Fitting a nanobody to a LytTR family regulator

A glutamine on one of the target's helices is held from two directions by the starting nanobody, with a hydrogen bond from one loop and a hydrophobic side chain from another. The target is a LytTR family transcriptional regulator from Spirosoma, possibly just one domain of it. Every structure and binding effect here is a prediction, and nothing has been measured.

The target sequence: MFPVSTQEAAYFTIEDGLSCMITFDGRKLPLSQTLDVIEEQLDPHQFYRANRQYLIAFGAVKEVEPYYTRKLAVKLKSVKSETVFVSREKSTSFLHWLENR

The starting nanobody: QVQLVESGGGLVQAGGSLRLSCAASRRIFRDYNMAWFRQAPGKEREFVAKILLFSGKTTYGDSVKGRFTISRDNAEYLVYLQMDSLKPEDTAVYYCAAIPILPIGGPPDEPDYWGQGTQVTVSS

Here is the predicted structure of the unmutated complex.
Amino acid sequence: MFPVSTQEAAYFTIEDGLSCMITFDGRKLPLSQTLDVIEEQLDPHQFYRANRQYLIAFGAVKEVEPYYTRKLAVKLKSVKSETVFVSREKSTSFLHWLENR
Amino acid sequence: QVQLVESGGGLVQAGGSLRLSCAASRRIFRDYNMAWFRQAPGKEREFVAKILLFSGKTTYGDSVKGRFTISRDNAEYLVYLQMDSLKPEDTAVYYCAAIPILPIGGPPDEPDYWGQGTQVTVSS
Repeated sequence: MFPVSTQEAAYFTIEDGLSCMITFDGRKLPLSQTLDVIEEQLDPHQFYRANRQYLIAFGAVKEVEPYYTRKLAVKLKSVKSETVFVSREKSTSFLHWLENR
Repeated sequence: QVQLVESGGGLVQAGGSLRLSCAASRRIFRDYNMAWFRQAPGKEREFVAKILLFSGKTTYGDSVKGRFTISRDNAEYLVYLQMDSLKPEDTAVYYCAAIPILPIGGPPDEPDYWGQGTQVTVSS
């Protein structure tokens, strides 16, 4: 077991049915907990549940663009430059979370 | 390194109250949930209470539910266990423990760090 600070986490995602943490320096670390459980453990000011597959840190957000059907496309600062979608229903909450600094 | 230091134990009569304190380092309060466990002579260590770092959600062992209250003061890096309506069965060494929020490569809910313990004795 090897402890890692929440400050190192850029985002959490699901790969092959398993939760993993992606650090800002590019490490991919497996977790045994579901994203629901991980989300409960974390600072909601620092992390946002973008969708079923992604829990993202504020510091990982590179840019946000409107997308089809009033969704938001959130580009991450990660090495793979992933795009994460926020549903229409969560868009206002997400933008408020981004702006409340 | 990481230190957890309990205090507040002692001798108390049944029906009485006692508050335990645990002083932790700043690093603990950034990445760990805090918990109390206890161990009576000849028994296995038993979960007492846990408090989540950010939400403040609390969980209690069945034998103490409704009588004990865990809380934390994040500014002072303190965790408390308020013990009310004490019974002789509550006599034990009480341990403060730190459970990692992100247990990479390990099981959830397993403490990484333990204090040295403080004795609580409840007389009838």

Residues are numbered sequentially, without an antibody scheme. That glutamine is the target's Q41, met by the binder's N33 and I101. The binder's CDR1 also reaches target S5 and T6, while CDR2 lies against E40, L42 and D43. CDR3 covers a greasy patch made of target V4, F12, M21, L29 and L31. Each variant is built on the best design so far, the incumbent, and compared with it. Substitutions always refer to the binder.

From what the model says, D31Y+I101V likely diminishes binding. The binder's D31 hydrogen bonds to target S5 and T6, including the T6 backbone, whereas tyrosine finds no lasting contact. V101 still rests on target Q41. The lost hydrogen bonds are the likelier cause, since a small carboxylate suits hydroxyls and backbone amides in a way a large ring may not.

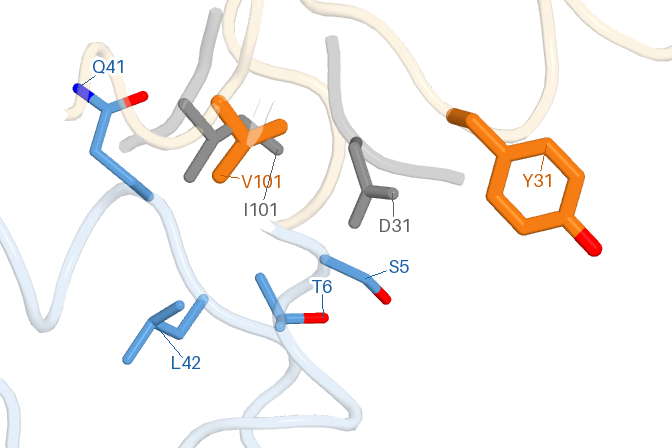
D31Y and I101V near target S5, T6, Q41 and L42, with old side chains in gray, new ones in orange and target residues in blue. Dashes in these pictures mark polar contacts in a single prediction; the description keeps to bonds found in a majority of the models.

With Y32V+F54R, the binder is predicted to bind the target less readily. Its Y32 only grazes target P3, and valine loses even that. In CDR2, R54 lies against target L42 and D43 just as phenylalanine does, with no salt bridge to the aspartate. A flexible, charged chain may cover the leucine less well than a ring, though either substitution could be responsible.

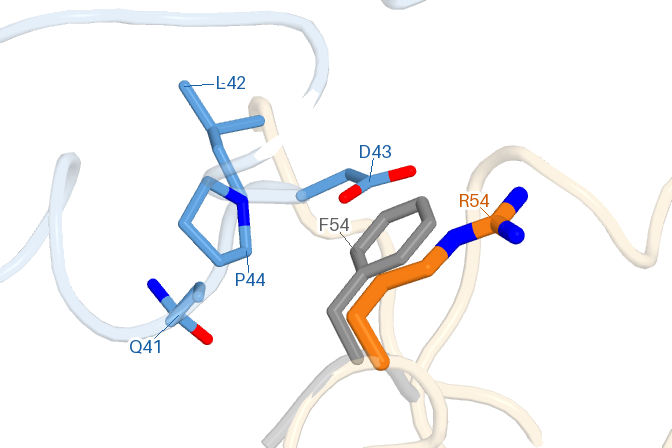
F54R beside target Q41, L42, D43 and P44.

In the S55L+I101L variant, the modelled bond with the target is far weaker than in the incumbent. No reliable complex emerges, so there are no new contacts to read. In the incumbent, binder S55 skims target E40 and I101 sits on Q41. Leucine may be a poor neighbour for the glutamate, or branch in the wrong place for the glutamine. The starting design stays.

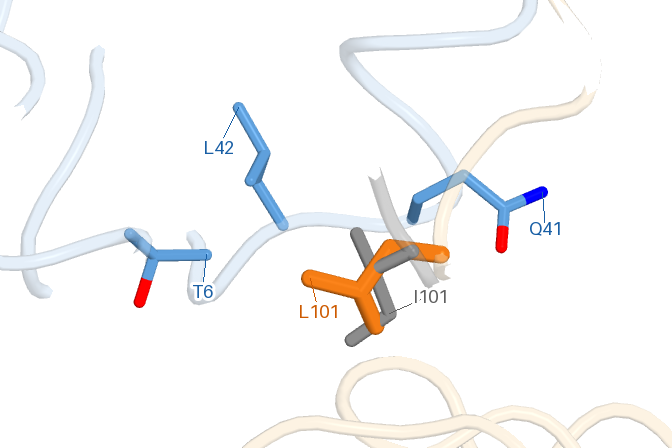
I101L laid onto the earlier design's pose, near target T6, Q41 and L42.

Predicted affinity for the target after P103V+I104P: greatly improved. Binder position 103 leaves target Q33 and now brushes M1, F2, P3 and L31, while P104 covers the same V4, M21, L29 and L31 as isoleucine does. The clearer gains are next door, where the binder's P100 meets target P3, I101 reaches T6, and L102 forms a backbone-to-backbone hydrogen bond with V4. Proline restricts the backbone, so shifting it by one position plausibly reshapes CDR3 to fit the target's N-terminal stretch. The pair enters the new incumbent.

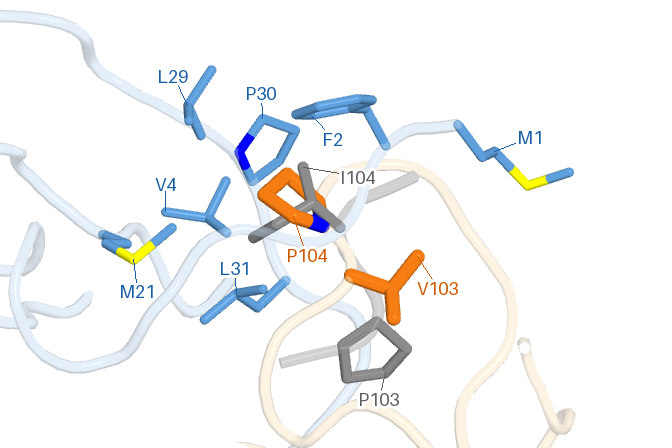
P103V and I104P among target M1, F2, V4, M21, L29, P30 and L31.

The model suggests that R30S+L52R sharply diminishes binding, and it cannot place the variant with confidence. The incumbent's R30 has no stable partner, and its L52 lightly touches target E40 and Q41. An arginine near a glutamate looks attractive on paper, but it may simply be too long for this spot. The loss of R30 could matter too.

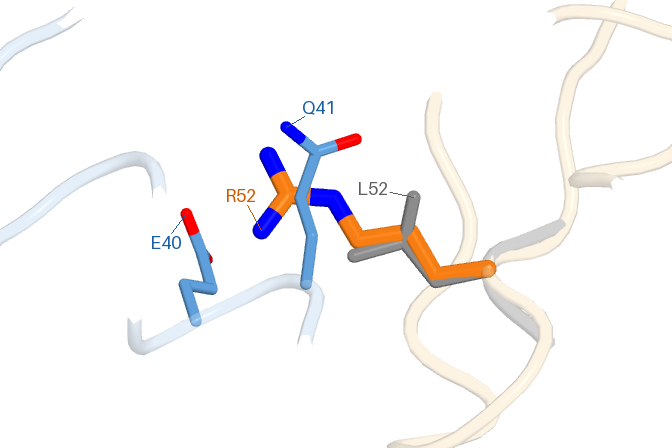
L52R laid onto the earlier design's pose, beside target E40 and Q41.

Carrying D31T+P107F, the binder is expected to bind the target less readily. The binder's D31, which in this incumbent only grazes target S5, gives way to a threonine with no firm contact. F107 loses the proline's hold on target M1, which binder V103 takes over. The binder's P100–P3, I101–T6 and L102–V4 contacts with the target also disappear, suggesting that P107 helps hold CDR3 in shape.

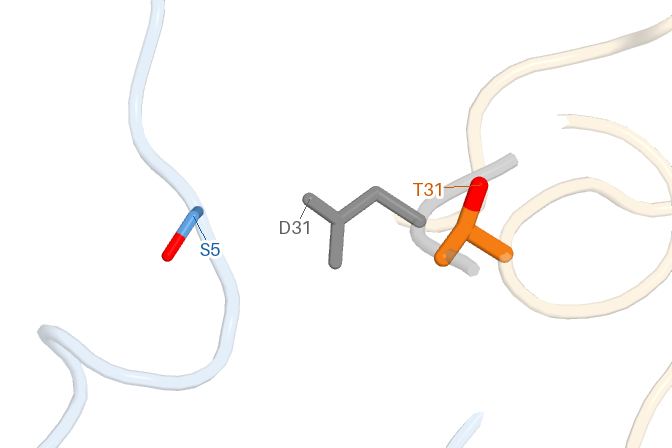
D31T next to target S5.

In the Y32M+F54H variant, the computed bond with the target is much weaker than in the incumbent, and the binder has no dependable placement. The substitutions remove a light touch on target P3 and the phenyl ring lying on L42 and D43. Histidine is smaller and more polar, which may suit that leucine poorly, but position 32 loses its ring at the same time.

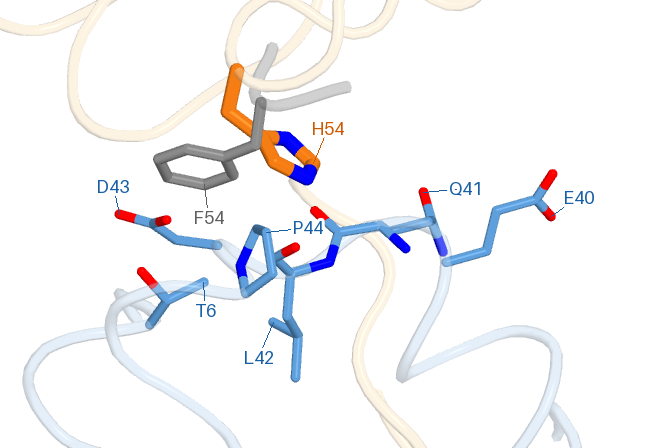
F54H laid onto the earlier design's pose, with target T6, E40, Q41, L42, D43 and P44.

Predicted affinity after D31N+P104W: reduced. Binder N31 makes no lasting contact, losing the aspartate's light touch on target S5. W104 gains packing and a backbone hydrogen bond with target F2 and keeps V4 and L29, but it leaves M21 and L31. Elsewhere, binder L102 trades target T6 for I38, V103 replaces P107 on target M1, and G105 loses its backbone hydrogen bond to target P30. The bulky indole appears to rearrange the loop without improving its fit.

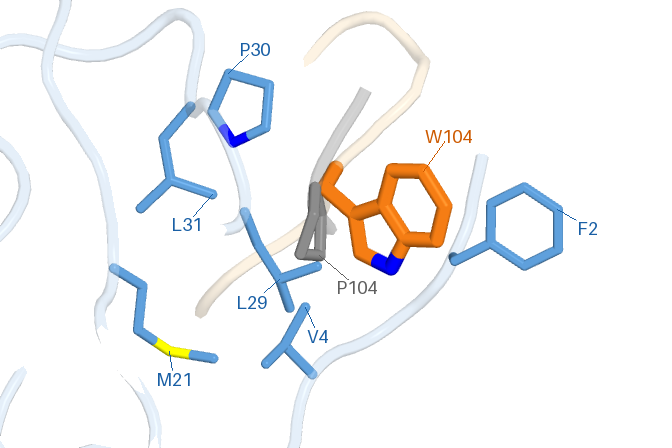
P104W among target F2, V4, M21, L29, P30 and L31.

Going by the model, N33R+L52E likely weakens binding severely, leaving no trustworthy complex. The binder's N33 is the hydrogen-bond partner of target Q41, and arginine may overshoot a distance that suits a short amide. E52 would bring a negative charge close to the target's E40. Either could be enough.

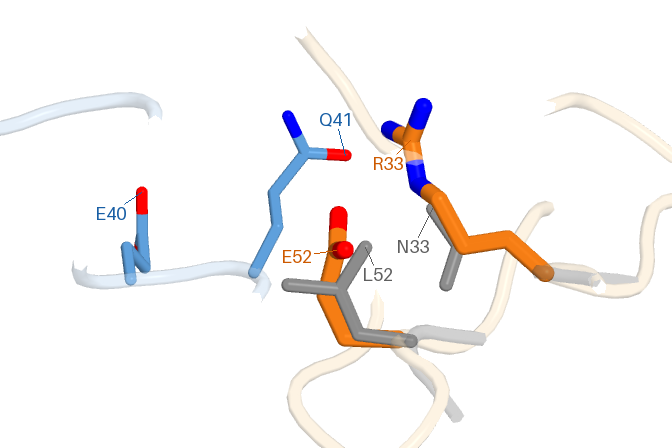
N33R and L52E laid onto the earlier design's pose, beside target E40 and Q41.

Given F54Y+I101H, the binder is predicted to bind far less readily, and again its position is uncertain. Tyrosine adds only a hydroxyl to the ring on target L42 and D43. Histidine puts a polar ring where isoleucine fits against target T6 and Q41. Both spots may prefer plain hydrocarbon, although the pair cannot show which objects more.

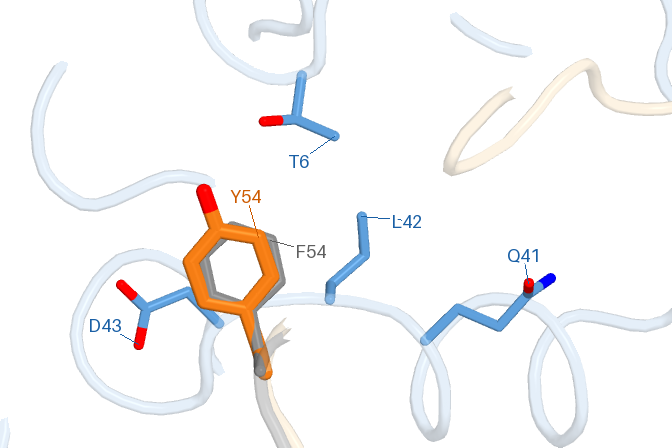
F54Y laid onto the earlier design's pose, near target T6, Q41, L42 and D43.

In the L52I+P104H variant, the modelled bond with the target is stronger than in the incumbent. Binder I52 settles against target E40 and Q41, which leucine only skims, perhaps because isoleucine branches closer to the backbone. Binder F54 extends to target P44, and R30 now packs and hydrogen bonds with Q7. H104 forms a backbone hydrogen bond with target F2 but keeps only L29 of the greasy patch, and the binder's I101–T6, G105–P30 and P107–M1 contacts with the target go. The gains in CDR1 and CDR2 seem to outweigh those losses, and both substitutions are carried forward.

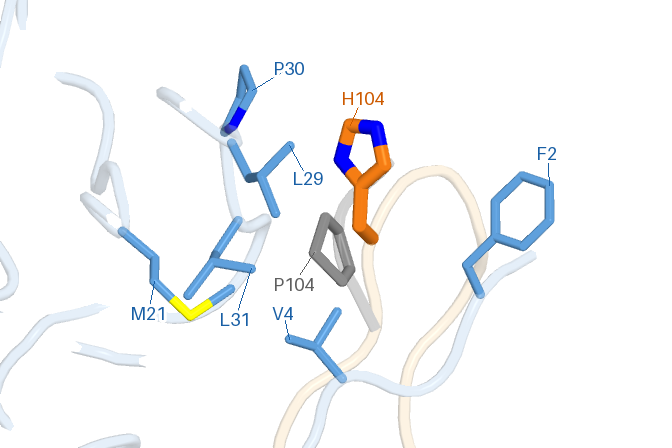
P104H among target F2, V4, M21, L29, P30 and L31.

Computed affinity after L102F+E110T: greatly reduced. Binder F102 keeps the backbone hydrogen bond to target V4 and the packing on T6 and F12, and it gives up packing on V4 while spreading to M21, L31, I38 and L42. T110 loses a faint touch on target M1. Binder P108 leaves target Q33, and F54 picks up Q41. These contacts do not explain so large a drop, a reminder that touching more of the target need not mean fitting it better.

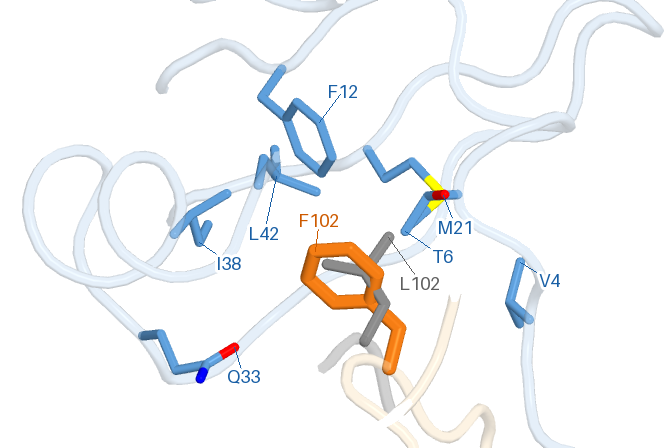
L102F among target V4, T6, F12, M21, Q33, I38 and L42.

By the model's account, D31S+H104S likely diminishes binding. In this incumbent, binder D31 again hydrogen bonds to target S5 and T6. Serine preserves those bonds but loses the packing on S5, while binder R30 adds a backbone hydrogen bond to T6. S104 keeps the backbone bond with target F2, packs against it and hydrogen bonds to the P30 backbone, but lets go of L29. The added polar contacts may not repay leaving that hydrophobic surface uncovered.

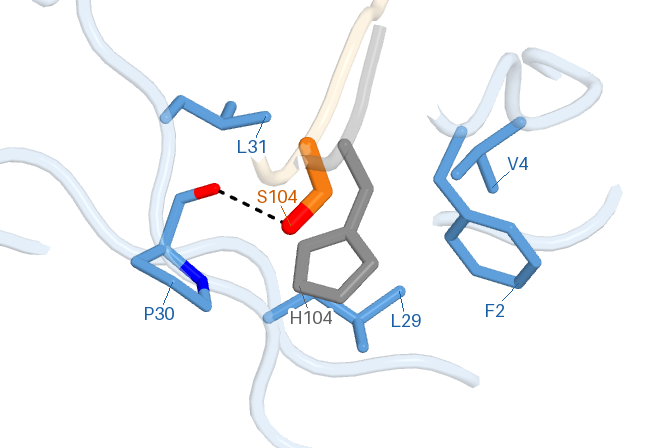
H104S near target F2, V4, L29, P30 and L31.

With Y32W+S55D, the binder is expected to bind much less readily, and no convincing complex forms. The binder's Y32 and S55 have only glancing contacts, with target P3 and E40 respectively. Tryptophan may crowd the neighbouring loops, and aspartate may be repelled by the glutamate.

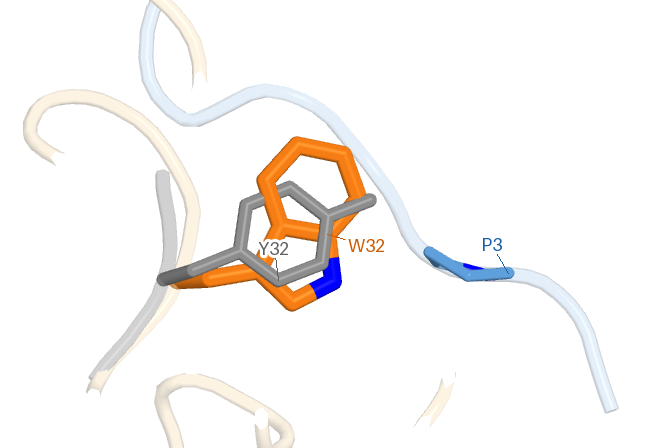
Y32W laid onto the earlier design's pose, next to target P3.

In the L53I+H104P variant, the predicted bond with the target is stronger than in the incumbent. Binder position 53 has no steady contact as either leucine or isoleucine, so any effect there is probably indirect. The returning P104 gives up the backbone bond to target F2 and again covers V4, M21, L29 and L31. Binder L102 stops packing on target V4, and V103 on M1. Covering the patch with a rigid ring is a plausible source of the gain, though L53I may share the credit. This variant becomes the incumbent.

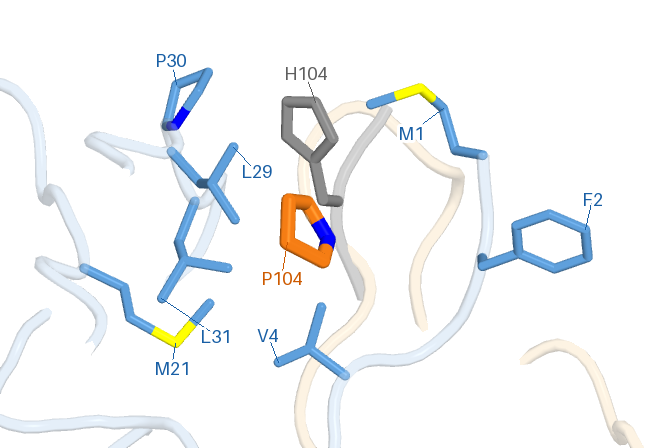
H104P among target M1, F2, V4, M21, L29, P30 and L31.

Modelled affinity after Y32F+L102N: sharply reduced, with no reliable placement. F32 removes the hydroxyl from a binder residue that just reaches target P3. N102 puts a polar amide where leucine rests on target T6 and F12. Burying that amide against an aromatic ring seems the likelier problem, but the two substitutions are not tested apart.

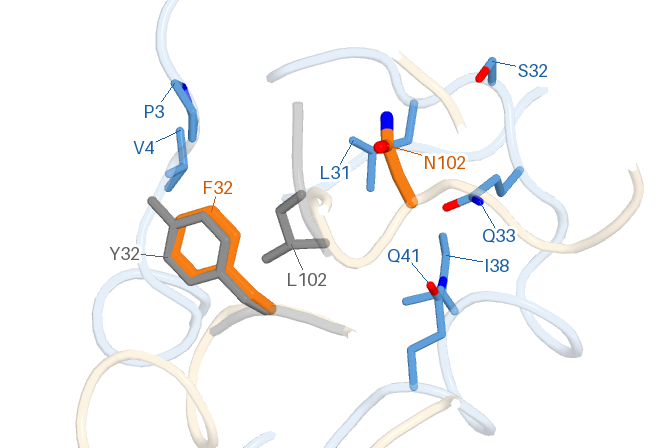
Y32F and L102N laid onto the earlier design's pose, with target P3, V4, L31, S32, Q33, I38 and Q41.

The best design overall carries L52I+L53I+P103V+I104P. It is predicted to bind far better than the start, and its modelled interface is confident.

The final sequence: QVQLVESGGGLVQAGGSLRLSCAASRRIFRDYNMAWFRQAPGKEREFVAKIIIFSGKTTYGDSVKGRFTISRDNAEYLVYLQMDSLKPEDTAVYYCAAIPILVPGGPPDEPDYWGQGTQVTVSS

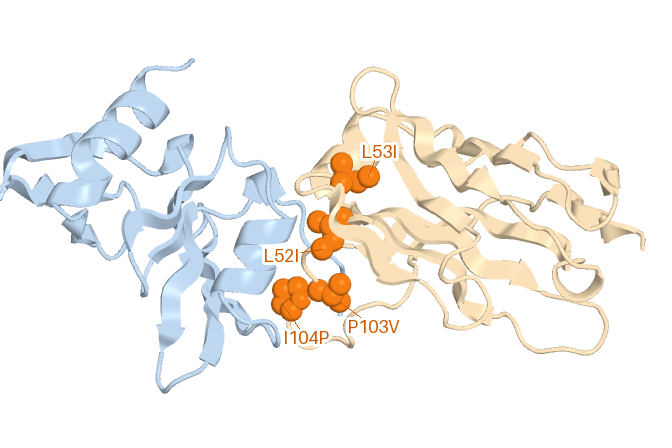
The whole final complex, with the target in pale blue, the binder in pale orange and side chains that differ from the start as orange spheres.

Because every variant pairs two substitutions, the lessons about single positions are inferences. The predictions favor a CDR3 with compact hydrophobic side chains: proline at 104 over target V4, M21, L29 and L31, leucine at 102 on T6 and F12, and isoleucine at 101 on Q41. Valine at 103 and prolines at 100 and 107 accompany a loop shape that lets binder L102 and G105 pair their backbones with target V4 and P30.

In CDR1, the predictions favor hydrogen-bonding side chains, with R30 for target Q7, D31 for S5 and T6, and N33 for Q41. In CDR2, they favor isoleucine at 52 against target E40 and Q41, and phenylalanine at 54 over L42, D43 and P44. They argue against a charge at binder position 52, polar replacements at 54, 101 or 102, and large rings at 102 or 104. Binder Y32 and S55 are also best left alone, since every variant that changes either is predicted to bind worse, however little they touch the target.